The starting design was a helical minibinder of 63 residues, modelled with its third helix lying across helices and loops of the bacterial toxin CbtA.

Target sequence: MQTLPLTPQRTASSCPSPVEIWQKMLTHLLEQHYGLTLSDTPFSNEITIREHIDAGISLSDAVNFLVEKYELVRTDQPGFTTMEQSPFITPIDILRARQATGLMKRCGYKVVSDITRGKMSRLDQHH

Starting binder sequence: SLYEEGYRFFERIKERYGVNSPRLVRLFEDFAEKAEGTSDPEEARRLLRRFRNKIVLEAERAQ

Structure prediction before any mutation:
Amino acid sequence: MQTLPLTPQRTASSCPSPVEIWQKMLTHLLEQHYGLTLSDTPFSNEITIREHIDAGISLSDAVNFLVEKYELVRTDQPGFTTMEQSPFITPIDILRARQATGLMKRCGYKVVSDITRGKMSRLDQHH
Amino acid sequence: SLYEEGYRFFERIKERYGVNSPRLVRLFEDFAEKAEGTSDPEEARRLLRRFRNKIVLEAERAQ
Repeated sequence: MQTLPLTPQRTASSCPSPVEIWQKMLTHLLEQHYGLTLSDTPFSNEITIREHIDAGISLSDAVNFLVEKYELVRTDQPGFTTMEQSPFITPIDILRARQATGLMKRCGYKVVSDITRGKMSRLDQHH
Repeated sequence: SLYEEGYRFFERIKERYGVNSPRLVRLFEDFAEKAEGTSDPEEARRLLRRFRNKIVLEAERAQ
């Protein structure tokens, strides 16, 4: 006796796609540290994000390329410190963004860490 | 002054990118209005930094 599931063939996941993970992380990083929206940058284009992911570029390197190219400045550092901080995104910024976006609750730490560090190949294998 | 810093940067970006557009002018005017309404030096500095980032990216897009 044959049974036909209503929508059986699709492997649904509650974890966002790698592009969506990048969009959420970039939105947080750009707004918190540079006062920018995603649409202010080339990353408003999903194809651009996909190209970075496929190239194995880490999220911090992607942002820091923009920071260097356009001489962006941090909006979240006091102007009074004599120990001028680098304008670049740091590993601590990435860690805080992973927590603030809630992505680790949806995907687990390994998936989010691998995607944001440019280690995509194991994610594509559904593990 | 904050206004003068913002204006100088605005003119430099227009010259560097070879652009002048209504969007660039609106970004500067928005900055200037907010800068005039701010008495907190830290917020004023944050406004300038946000403006600098936005104007560079908009100039690149307009180029």

Midway along this helix, binder N53 hydrogen-bonded to the backbone of target Y34 and V73, while binder K54 formed a salt bridge with target D40. Binder V56, L57 and E60 gathered around target Y70, and binder R45, R49, R50 and R61 met the surface on either side. From the first helix, binder R16 paired with target E71.

All structures and effects described here came from computation, not experiment. Each mutant was built on, and compared with, the best design so far, called the baseline.

## Mutant 1: G18Q/G37A

The substitutions G18Q/G37A made predicted binding stronger. Neither binder position, 18 in a loop or 37 in the second helix, had a steady target contact before or after. Replacing flexible glycines may have steadied the fold, although the contacts could not show this. The mutant became the baseline.

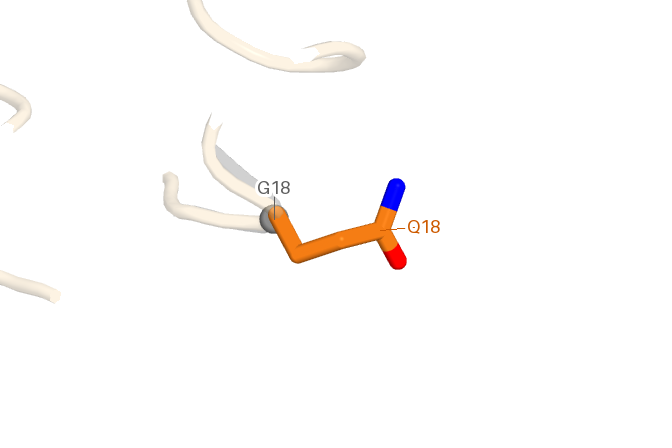
Binder G18Q, with no target residue near enough to draw; close-ups show old side chains in gray, new ones in orange and target residues in blue. In every panel, a dashed line is a polar contact in that particular model; some don't hold up in repeat predictions, and the text doesn't count them.

## Mutant 2: N53I/L57F

With N53I/L57F, computed binding went down sharply, and the binder could not be placed reliably. Isoleucine lacks the amide through which N53 had bonded to the target backbone, and phenylalanine may have crowded the space L57 filled among target L36, D40 and Y70. Either could have been responsible, and neither was kept.

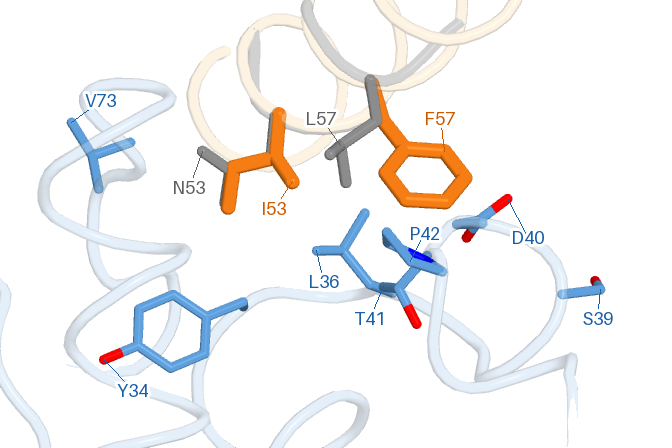
Binder N53I/L57F laid onto the earlier pose, near target Y34, L36, D40 and V73.

## Mutant 3: R50K/R61P

R50K/R61P weakened predicted binding and was dropped. Binder K50 still touched target G35 but lacked arginine's hydrogen bond to its backbone. P61 gave up the backbone bonds to target S39 and D40, and binder L57 traded target D40 for L72. The lost hydrogen bonds were a plausible cause, as was distortion of the helix end by proline.

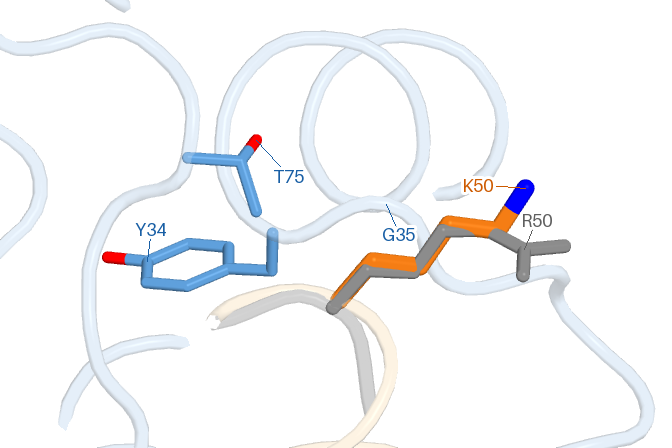
Binder R50K beside target Y34, G35 and T75.

## Mutant 4: R49K/E60R

Computed binding went down with R49K/E60R, so the baseline stood. Binder K49 remained against target V73 and T75 but lost the backbone bonds to R74 and Q77, a role suited to arginine's broad guanidinium group. Binder R60 kept the contact with target Y70 and added a backbone bond to K69, without an overall benefit to the pair.

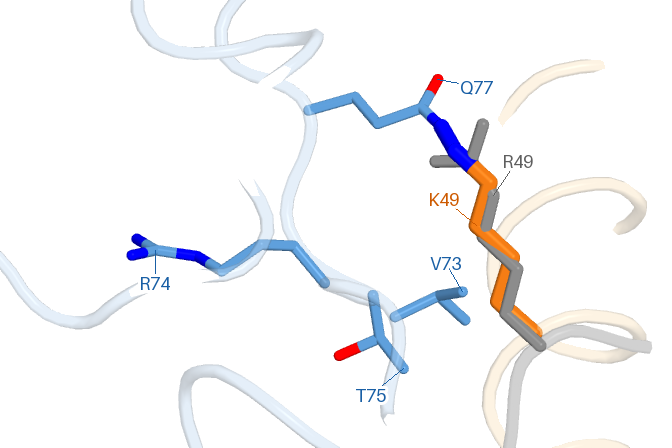
Binder R49K with target V73, R74, T75 and Q77.

## Mutant 5: K54Y/L57Y

K54Y/L57Y gave much weaker predicted binding and was discarded. Binder Y54 lay against target L36 and D40 but, being uncharged, could not maintain the salt bridge. Y57 left target L36 and reached toward T41 and P42. Binder R61 also lost its backbone bonds, and binder E58 came close to the like charge of target D40, suggesting that the rings had disturbed their surroundings.

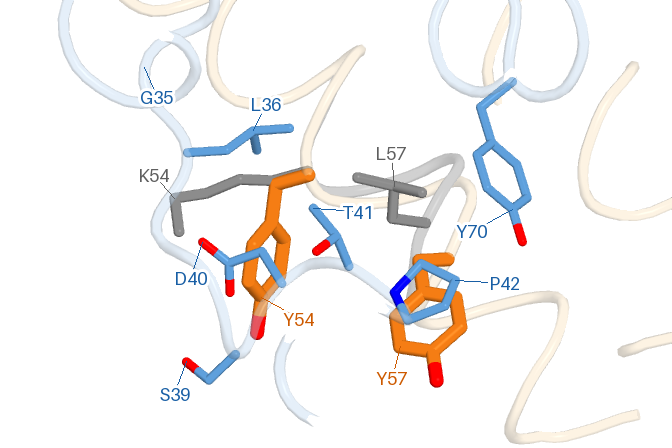
Binder K54Y/L57Y among target L36, D40, T41, P42 and Y70.

## Mutant 6: R46V/L57K

After R46V/L57K, computed binding fell steeply, leaving no trustworthy model of the complex. Binder R46 had rested against target T75, and L57 against L36, D40 and Y70. A charge beside the target's leucine and aromatic ring was probably costly, though the valine's share could not be separated. The baseline was retained.

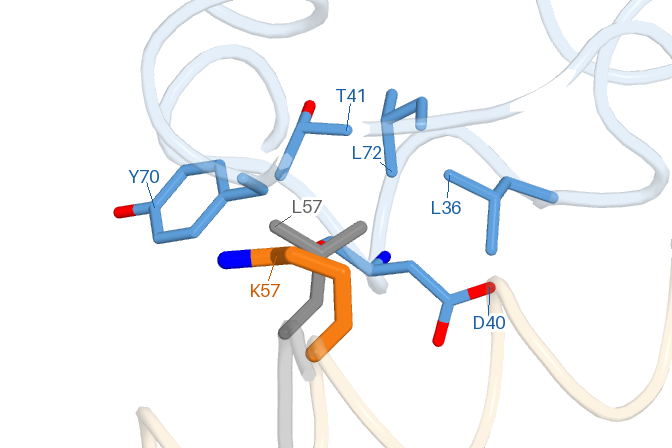
Binder L57K near target L36, D40, Y70 and L72.

## Mutant 7: Y17A/R61W

Y17A/R61W left predicted binding about the same and was not adopted. In the first helix, alanine removed only a glancing contact with target Y70. Binder W61 exchanged arginine's backbone bonds for packing against target D40, T41, P42 and Y70. The broad indole surface may have roughly repaid the lost polar contacts.

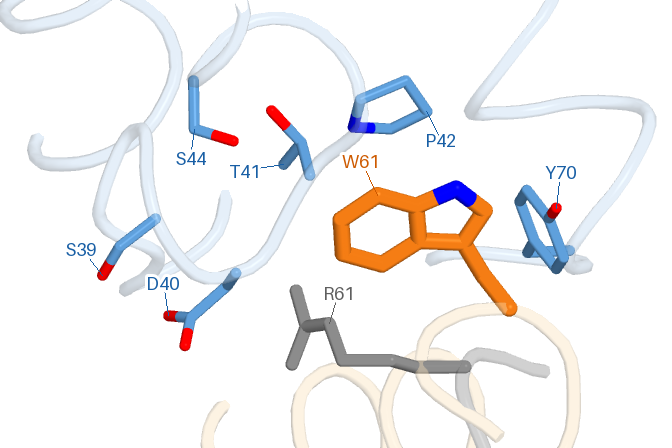
Binder R61W with target S39, D40, T41, P42 and Y70.

## Mutant 8: N53Y/L57I

Predicted binding was far weaker for N53Y/L57I, which had no dependable bound arrangement and was set aside. Tyrosine was probably too large to reproduce asparagine's bridge between target Y34 and V73. Isoleucine kept binder position 57 hydrophobic, but it branches closer to the backbone than leucine and may also have fitted poorly.

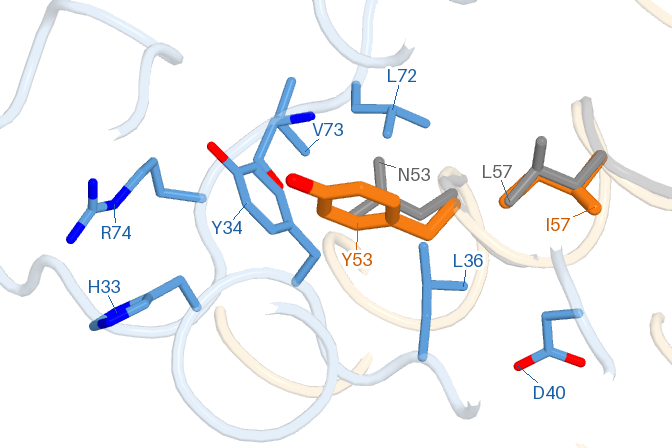
Binder N53Y/L57I laid onto the earlier pose, near target Y34, L36, D40, L72 and V73.

## Mutant 9: K54Q/V56L

K54Q/V56L sent computed binding far down and was rejected. Neutral Q54 lost the salt bridge and only grazed target G35, L36 and D40. Binder L56, although larger than valine, made looser contact with target Y70. New contacts from binder R52 to target E71 and V73 apparently could not compensate.

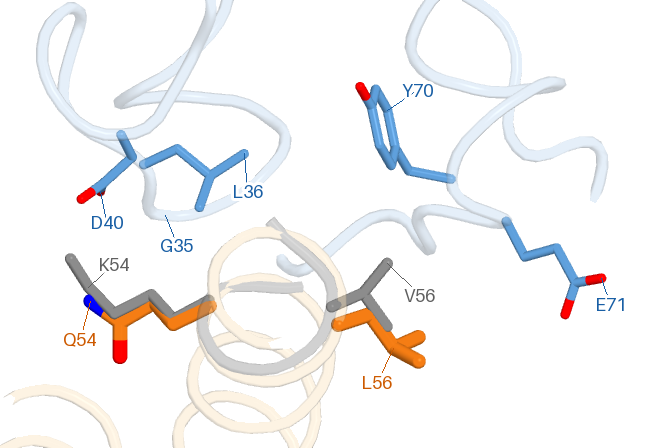
Binder K54Q/V56L with target G35, L36, D40, Y70 and E71.

## Mutant 10: R49L/K54N

The pair R49L/K54N greatly weakened predicted binding and was not kept. Binder L49 preserved the packing against target V73 and T75, but its side chain could not donate hydrogen bonds. The short N54 bonded to the backbone of target G35 instead of reaching L36 and D40. Loss of the salt bridge was again a likely contributor.

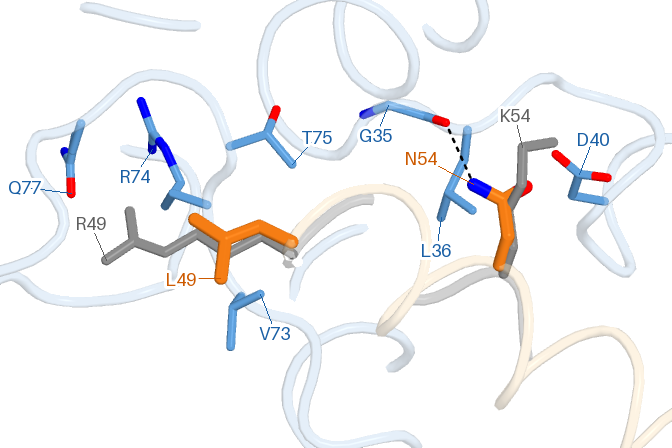
Binder R49L/K54N near target G35, D40, V73, R74 and T75.

## Mutant 11: F9Y/E33R

With F9Y/E33R, computed binding went up. Binder positions 9 and 33, in the first and second helices, made no lasting target contact in either form, so direct contacts did not explain the gain. An effect on the fold or on overall charge was possible. Both substitutions joined G18Q/G37A in the new baseline.

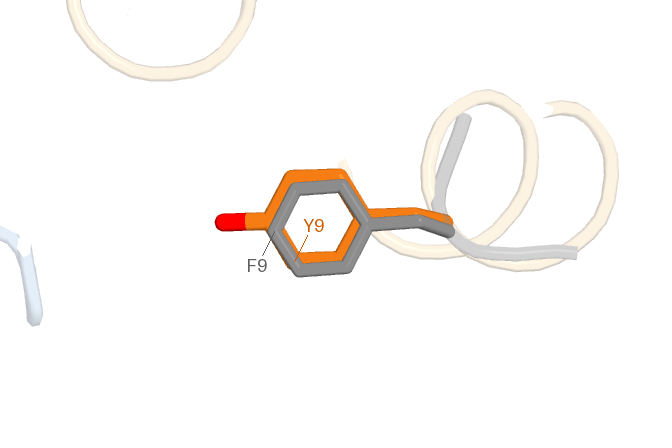
Binder F9Y, with no target residue close enough to be shown.

## Mutant 12: R49N/L57R

R49N/L57R made predicted binding much weaker and was dropped. The binder shifted, and N49 took up the contacts with target Y34, L36, L72 and V73, while binder N53 lost its hold on Y34 and L36. Binder R57 left target L36 and bonded to the backbone of S39, D40 and T41, and binder Y9 and R12 reached target E71. These new contacts seemed a poor replacement for the original fit.

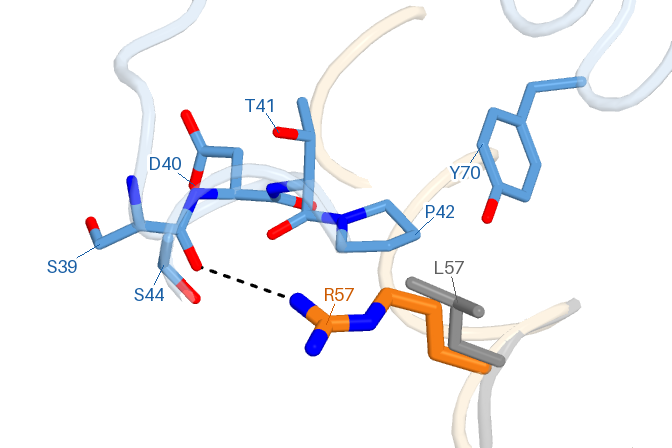
Binder L57R, with the old binder laid onto the new pose, near target S39, D40, T41 and Y70.

## Mutant 13: E42Q/R45K

Computed binding was essentially unchanged by E42Q/R45K, and the baseline stayed. Early in the third helix, binder Q42 gained a backbone bond to target G79, while K45 lost arginine's bond to target Q77 and merely brushed G79 and T81. Either the changes cancelled or this edge of the interface mattered little.

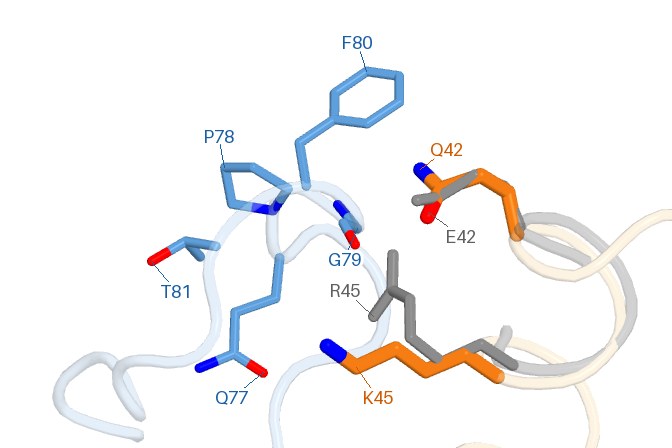
Binder E42Q/R45K beside target residues Q77 through T81.

## Mutant 14: R52I/N53F

R52I/N53F brought a large drop in computed binding, with no convincing placement on the target, and was discarded. Binder R52 had only skimmed target E71 and V73, whereas N53 had been hydrogen-bonded and nestled against target L36 and L72. The bulky, nonpolar F53 was therefore the likelier cause, though it was not tested alone.

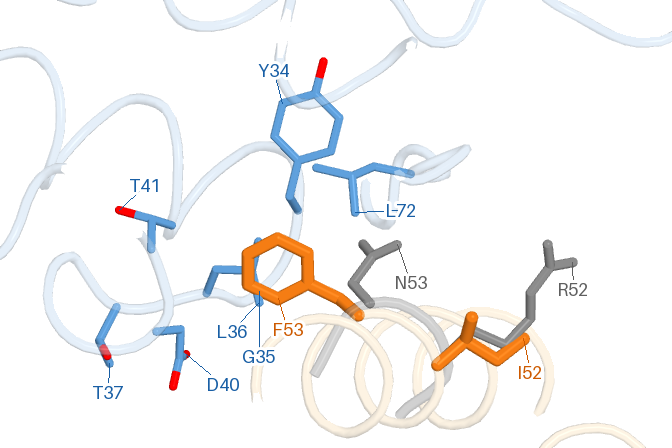
Binder R52I/N53F laid onto the earlier pose, near target Y34, L36, D40 and L72.

## Mutant 15: V56L/E60D

Predicted binding was weaker with V56L/E60D, which was not carried forward. Binder D60 stayed against target Y70 and gained a hydrogen bond to it. As in mutant 9, L56 touched that tyrosine only lightly, while binder R52 engaged target E71 and V73. The repetition suggested that compact valine fitted the ring better.

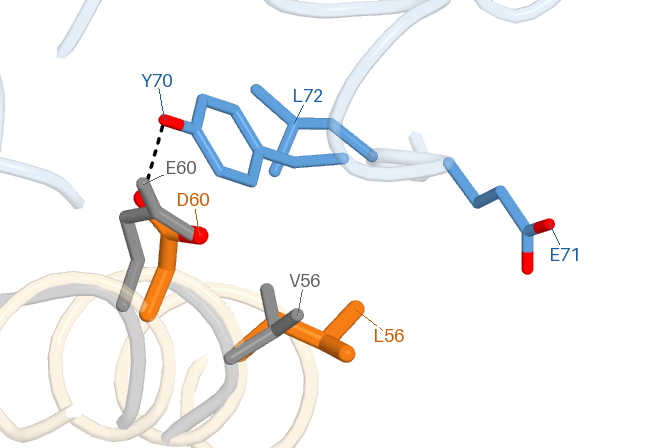
Binder V56L/E60D with target Y70, E71 and L72.

## Mutant 16: K54R/L57E

For K54R/L57E, computed binding went down steeply and the binder's position became uncertain. R54 preserved a positive charge, but E57 put a carboxylate where leucine had met target L36, D40 and Y70. Lost hydrophobic packing and repulsion from D40 offered a reasonable explanation. The baseline was unchanged.

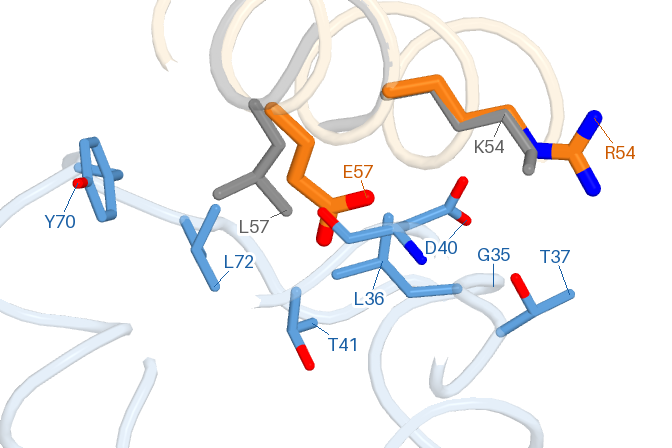
Binder K54R/L57E laid onto the earlier pose, near target L36, D40, Y70 and L72.

## Mutant 17: N53R/K54I

N53R/K54I gave far weaker predicted binding, without a reliable complex, and was rejected. Arginine can donate hydrogen bonds but was probably too long for asparagine's place between target Y34 and V73. At the same time, binder I54 removed the charge that had paired with target D40.

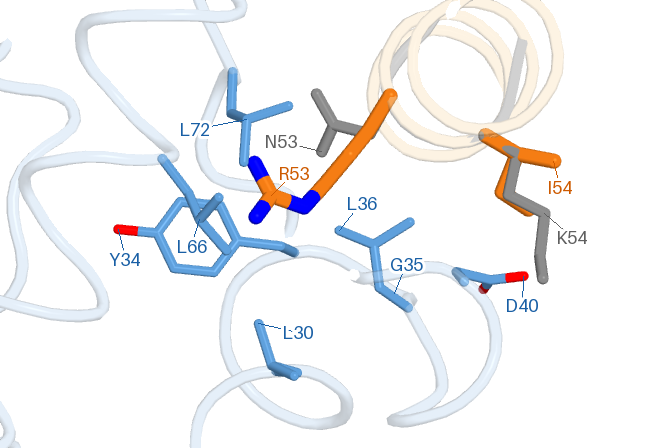
Binder N53R/K54I laid onto the earlier pose, near target Y34, L36, D40 and L72.

## Mutant 18: R50Y/K54R

R50Y/K54R lowered computed binding and was not kept. Binder R54 retained the salt bridge with target D40, while Y50 lay against target G35 and T75 without the former backbone bond. Elsewhere, binder R49 switched its bond from target R74 to Q77, and binder R16 paired with target E71. As in mutant 3, losing the bond to G35 may have contributed.

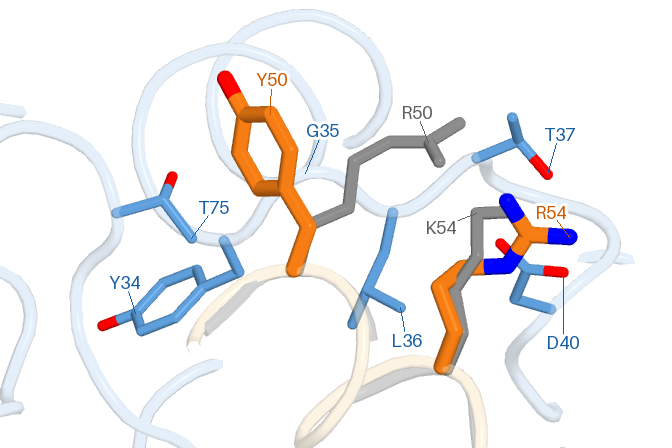
Binder R50Y/K54R with target G35, L36, D40 and T75.

## The final design and what the target favored

The best design was mutant 11, carrying F9Y/G18Q/E33R/G37A. Its predicted binding was much stronger than that of the start, and its interface was modelled with confidence.

Final binder sequence: SLYEEGYRYFERIKERYQVNSPRLVRLFEDFARKAEATSDPEEARRLLRRFRNKIVLEAERAQ

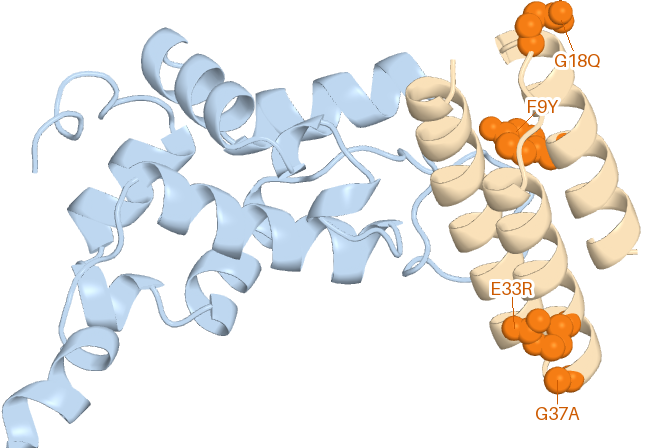
The final complex, with the target pale blue, the binder pale orange and side chains that differ from the start as orange spheres.

All the retained substitutions lay away from steady target contact, and no mutant of the third helix raised computed binding. Because substitutions came in pairs, the preferences of single positions remained inferences.

The predictions favored a helix centred on binder N53, K54 and L57: a small amide to bridge the backbone of target Y34 and V73, a long positive side chain for target D40, and a leucine against target L36 and Y70. Around these, they favored arginines at binder positions 49 and 50 to bond to the target's loop backbones, with V56 and E60 against target Y70. Binder positions 42, 45 and 61 tolerated some change, although the mutant with proline at 61 fared worse. The changes to avoid were bulky or nonpolar residues at 53, loss of charge at 54, and charged, aromatic or differently branched residues at 57.